The starting design was a 71-residue minibinder set against an FHA domain-containing protein from an uncultured Acetatifactor species. Every structure and binding effect described here was computed, not measured.

Target: MIGRKSGQGIPIQIEVYAGRCRNKTASLELHDRLTIGSAADCDIIFDDSEVAPLHSCIRVDGDQVYIEDLGSPQGTALNGMRIQGQNRLRSGETISIGPVEFGLRYARPERGIV

Starting binder: RKIHIFPNENFVIMIAQDLEERIMRVNVTLFDVHPGEPPVVKGEEGFTLEYESEEDFRKKASEIVREAEAQ

The predicted pose of the binder on its target:
Amino acid sequence: MIGRKSGQGIPIQIEVYAGRCRNKTASLELHDRLTIGSAADCDIIFDDSEVAPLHSCIRVDGDQVYIEDLGSPQGTALNGMRIQGQNRLRSGETISIGPVEFGLRYARPERGIV
Amino acid sequence: RKIHIFPNENFVIMIAQDLEERIMRVNVTLFDVHPGEPPVVKGEEGFTLEYESEEDFRKKASEIVREAEAQ
Repeated sequence: MIGRKSGQGIPIQIEVYAGRCRNKTASLELHDRLTIGSAADCDIIFDDSEVAPLHSCIRVDGDQVYIEDLGSPQGTALNGMRIQGQNRLRSGETISIGPVEFGLRYARPERGIV
Repeated sequence: RKIHIFPNENFVIMIAQDLEERIMRVNVTLFDVHPGEPPVVKGEEGFTLEYESEEDFRKKASEIVREAEAQ
């Protein structure tokens, strides 16, 4: 937590899946939070009618990364298991929002990695 | 910046939108879908475009999606 530099985010890689096949990756920086949903205001925008306008978010609390469901009708799942509220998000885990599934990777926020 | 994802049974399009530079990095993956089988990648393409406004971005993104739908 304290070892994280001001103005720098955690680099993350997003990999969208199609039936468990790997697809292209995209990179973002996670500073405090990244919002996920179908609304244009989100940081990660899925054009899908079953994704809520503000569906979930990825956020940092201390030296941990979390995935939080923001009250979506379809819910948020982590590794195939529906979460309630928020859950610890480890690098390499799979997130499902509605019919969409994607993987997320980041360097572990350990003191020696910074 | 923002990541736009257009998931579909026949394709996935990912567009990384750089708001400061007004560029869009596009990745298109097309699938062959066979009943009872996992999707198989038919083709992949990546390219970068400049855009002039949010309206222009949406227009270009829509054209990319329409072209993928025509596959």

The binder's first strand ran alongside a target strand, with I3 and I5 making backbone hydrogen bonds to target D43, I45 and D47. Their side chains rested on a hydrophobic patch formed by target V16, A26, L28 and F46, while binder E44 formed a salt bridge with target K24. Each variant was built on the best design so far, called the reference.

The first variant combined I3F and P7Q. I3 had touched target A26 and L28, and P7 target V100. The prediction was a large regression from the reference. No reliable pose emerged. Phenylalanine may have crowded the paired strands, though the effects of the edits could not be separated.

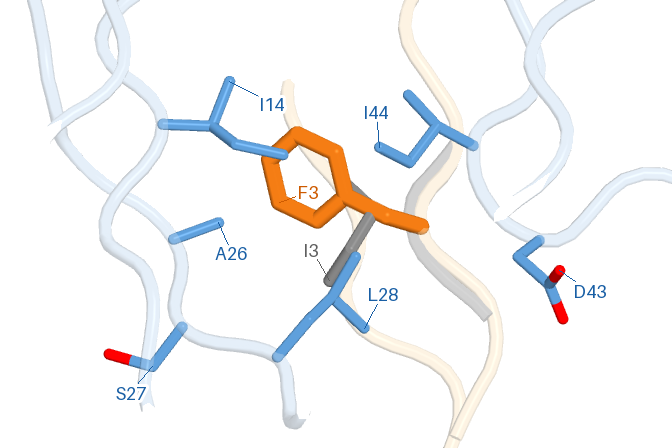
I3F overlaid on the reference pose near target A26 and L28, with the old side chain gray, the new one orange and target residues blue. In every panel, a dashed line is a polar contact in that particular model; the text counts only contacts that most of the models share.

P38D changed a loop proline that had no steady contact with the target. This variant was predicted to be a better binder than the reference. D38 lay against target R20, where its negative charge probably complemented the arginine. The edit was carried forward.

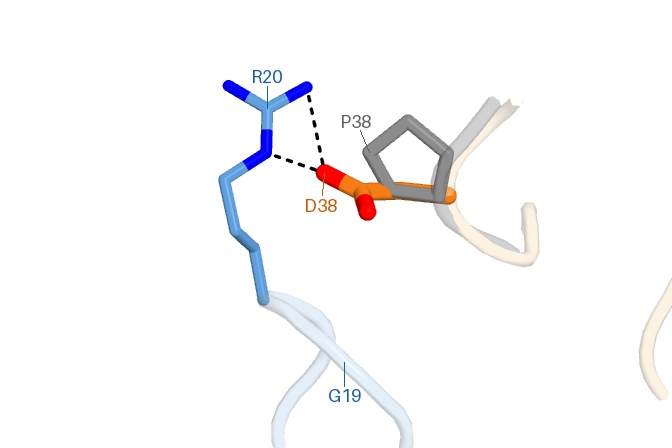
P38D beside target G19 and R20.

P7M and E44Y replaced a proline that grazed the target around V100 and the glutamate paired with target K24. With both swapped in, modelled binding ended up much like the reference's, and neither was kept. M7 reached target V16 and V100, but Y44 found no steady partner and binder V12 lost target V16. Gains and losses may have cancelled.

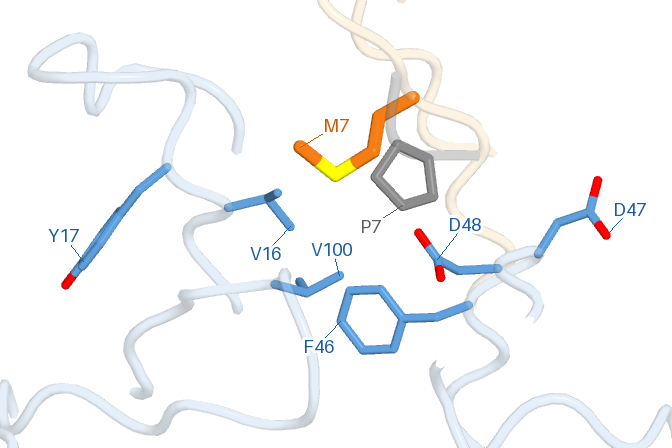
P7M near target V16 and V100.

D38W and P39W altered neighboring loop residues, the first resting on target R20 and the second brushing target A18, G19 and C21. Predicted binding strength was far lower than for the reference. W38 still met target R20, and W39 lay on target A18 and G19. That packing apparently could not repay the loss of the negative charge, the proline's rigidity, or both.

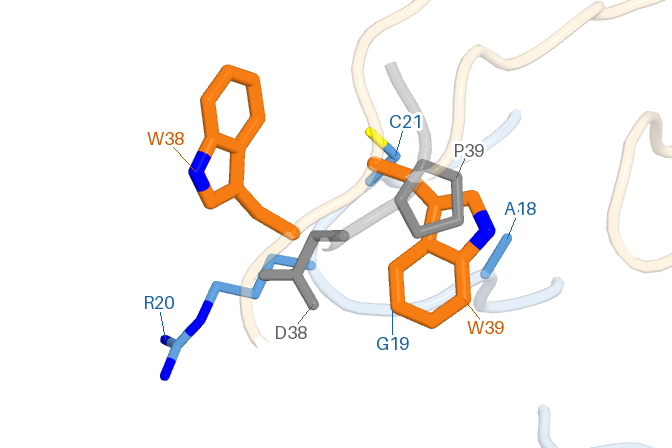
D38W and P39W beside target A18, G19 and R20.

H4R replaced a first-strand histidine lying on target I45. When binding was computed, the result was a loss relative to the reference. R4 retained that contact, but binder K2 lost its own with target I45. A long, positive side chain may have pushed the nearby lysine aside.

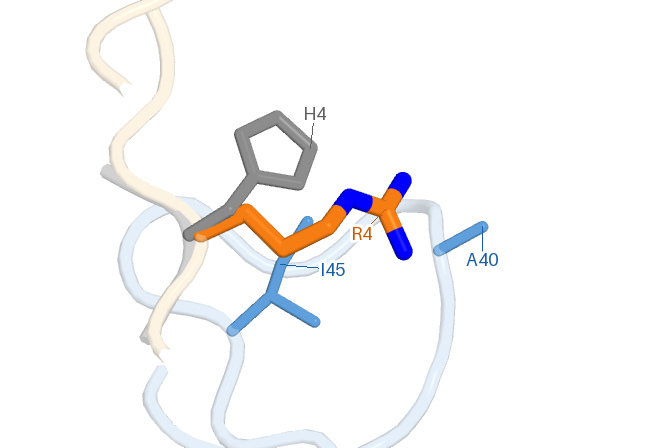
H4R near target A40 and I45.

I3N and F6K came together. I3 had sat against target A26 and L28, and F6 against target D47. The pair registered a steep predicted regression, with no dependable pose. A polar asparagine would plausibly suit the hydrophobic patch poorly, but removing the ring at position 6 could also have mattered.

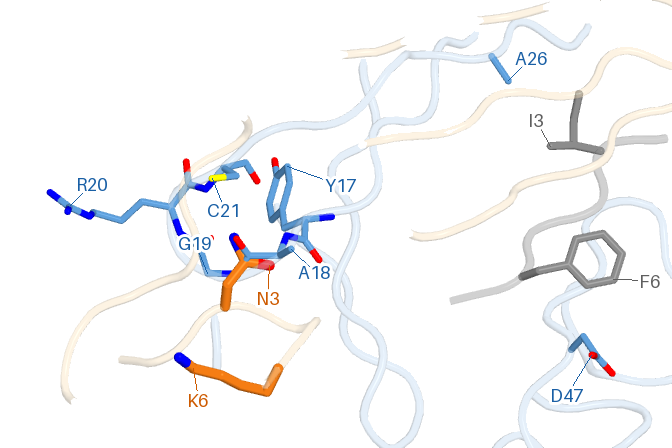
I3N and F6K overlaid on the reference pose, with target A26 and D47 among the residues drawn.

P7Y replaced the proline that lightly touched target F46, D47, D48 and V100. The variant was expected to be about as good a binder as the reference, which stayed in place. Y7 hydrogen-bonded to target D48 and leaned on both it and target V100. These added contacts did not explain the unchanged result.

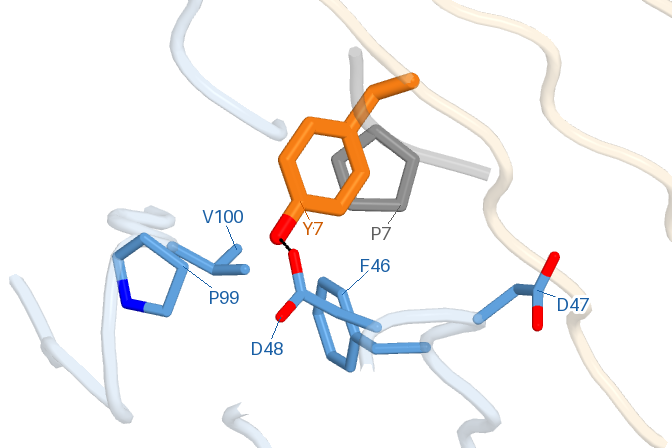
P7Y near target D48 and V100.

I5E and N27L changed an isoleucine seated on target V16 and F46 and a third-strand asparagine touching target K24. Swapping them in gave a much weaker binder in the prediction, and no trustworthy pose. Burying a charge among hydrophobic residues was a likely cause, although N27L was not tested separately.

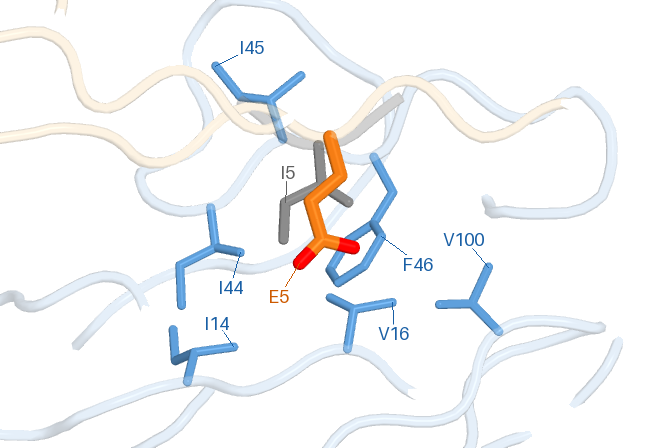
I5E overlaid on the reference pose near target V16 and F46.

F6M exchanged the ring lying against target D47 for a flexible side chain. Computed binding strength fell far below the reference's. M6 only skimmed target D47, suggesting that this position needed a broad, flat surface and that hydrophobicity alone was insufficient.

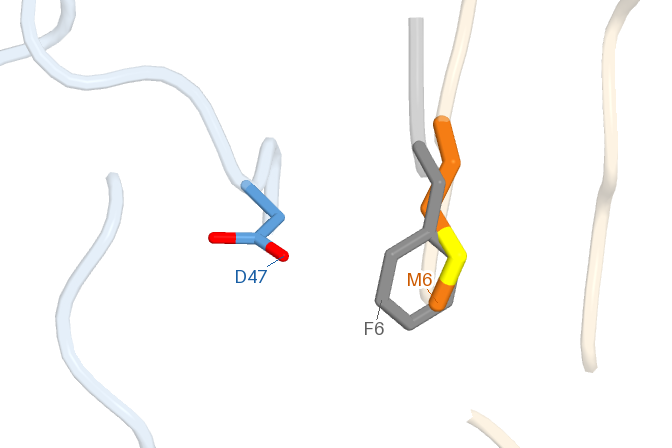
F6M beside target D47.

E9P and F31Y altered a loop glutamate with no steady target contact and a third-strand phenylalanine resting on target A18 and C21. The calculation of binding showed a gain over the reference. Y31 preserved the packing and added a hydrogen bond to target N23, while P9 remained without a steady partner. The new hydroxyl may have helped, as may a stiffer loop. Both edits were carried forward.

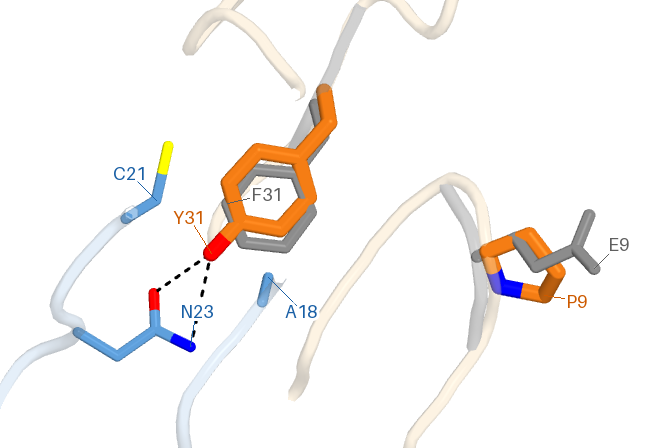
E9P and F31Y, with target A18, C21 and N23.

R1Y was paired with M14F. R1 had hydrogen-bonded to the backbone of target S27 and touched target L28, while second-strand M14 lay on target V16 and A26. The modelled outcome was a large regression from the reference. Y1 made only glancing contact, whereas F14 kept its partners and added target T25. The lost hydrogen bond or the bulk of the new ring at position 14 could have been responsible.

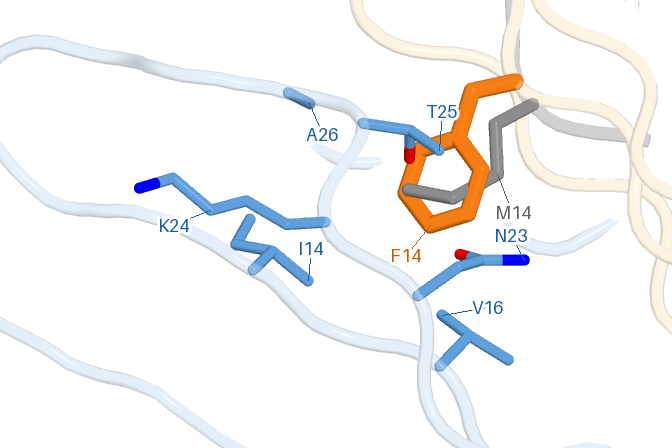
M14F near target V16, T25 and A26.

F6Y and P7K changed the residues touching target D47 and V100, respectively. This variant was predicted to bind about as well as the reference and was not kept. Y6 stayed on target D47, consistent with a preference for an aromatic ring. K7 reached target V16, but binder M14 lost that contact and binder V12 lost target N23, perhaps offsetting any benefit.

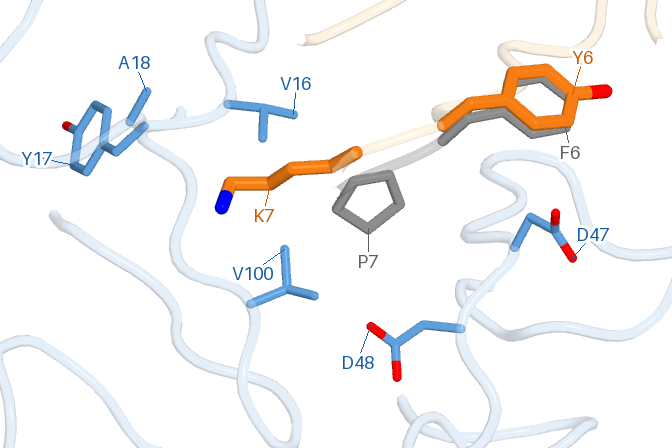
F6Y and P7K near target V16, D47 and V100.

R1H and I3V replaced the arginine contacting target S27 and L28 and the isoleucine on target A26 and L28. With these swapped in, expected binding stayed about level, and the reference stood. H1 lost the hydrogen bond and merely brushed the target. V3 preserved the strand pairing and packing and also touched target I14. Valine, branched like isoleucine, seemed to fit, so either it compensated for H1 or the arginine contributed little.

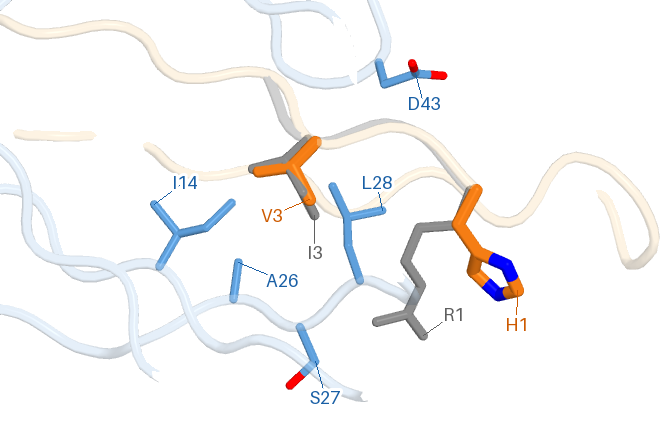
R1H and I3V near target I14, A26, S27 and L28.

K2R and H4Y changed residues that both lay on target I45, with K2 also hydrogen-bonding to the backbone of target A40. Binding strength was computed to be far lower than for the reference. Both new side chains still met target I45, but the hydrogen bond was gone. Its loss, or crowding between larger neighbors on the same face of the strand, may have caused the drop.

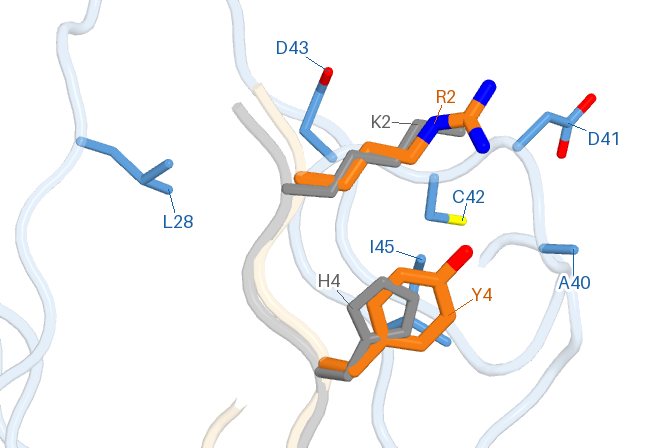
K2R and H4Y near target A40 and I45.

P7Q returned alongside V12L. P7 had touched target V100, and second-strand V12 target V16 and N23. For predicted binding, the result was a gain over the reference. Q7 hydrogen-bonded to the backbone of target Y17, and L12 kept valine's partners. Elsewhere, binder P39 gained target C21 and binder M14 lost target V16. The new bond, leucine's longer reach, or both may have helped, and both edits were carried forward. This also pointed to I3F as the likelier problem in the first variant.

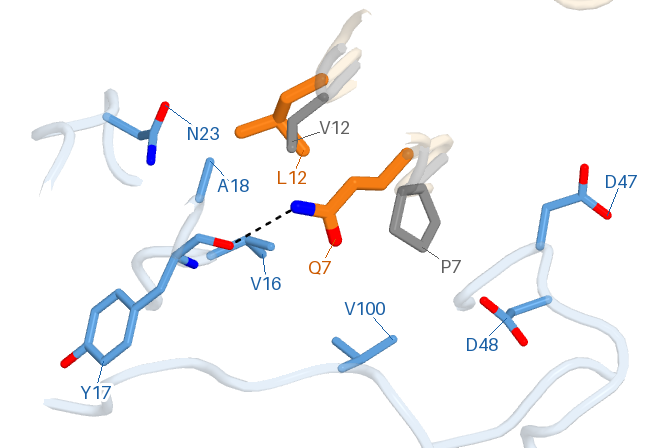
P7Q and V12L near target V16, Y17 and N23.

L12I moved the branch point of the side chain resting on target V16 and N23. The prediction was a regression from the reference. I12 held target V16 but traded target N23 for A18. Because leucine and isoleucine are the same size, shape probably made the difference.

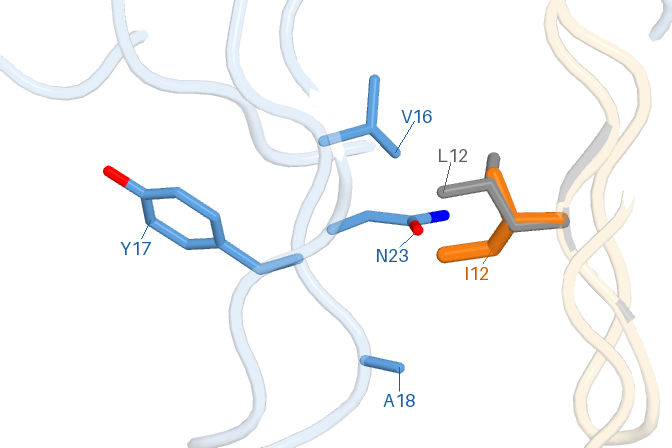
L12I near target V16, A18 and N23.

The best design carried P7Q, E9P, V12L, F31Y and P38D. It was predicted to bind far better than the start, with a confidently modelled interface in which binder D38 formed a salt bridge with target R20.

Final binder: RKIHIFQNPNFLIMIAQDLEERIMRVNVTLYDVHPGEDPVVKGEEGFTLEYESEEDFRKKASEIVREAEAQ

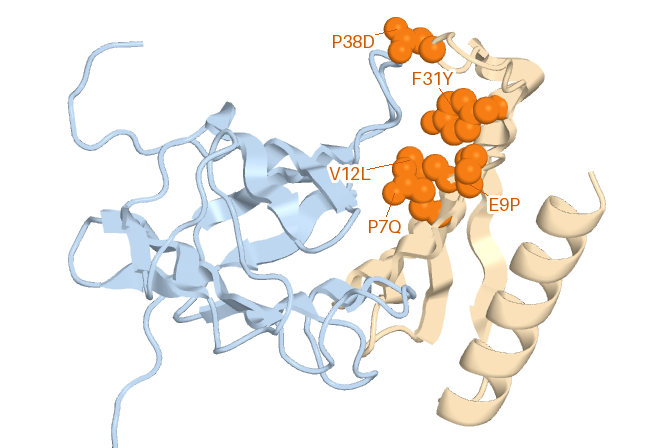
The final complex, with the target pale blue, the binder pale orange and side chains that differ from the start as orange spheres.

For this target, the predictions favored a first strand paired with the target's backbone, carrying branched hydrophobic side chains at binder positions 3 and 5 and an aromatic ring at 6. They favored retaining K2 and H4 over target I45. Around that core, the clearest gain was aspartate at binder position 38, facing target R20. Glutamine at 7 with leucine at 12, and proline at 9 with tyrosine at 31, were favored as pairs, with individual contributions unresolved.

The predictions argued against methionine at binder position 6, arginine at 4 and isoleucine in place of leucine at 12. Less directly, paired edits cautioned against a bulky or polar residue at 3, a charge at 5, aromatic rings at both 1 and 14, larger residues at both 2 and 4, and tryptophans at 38 and 39. Position 7 accepted varied side chains, but extra contacts there did not by themselves ensure stronger predicted binding.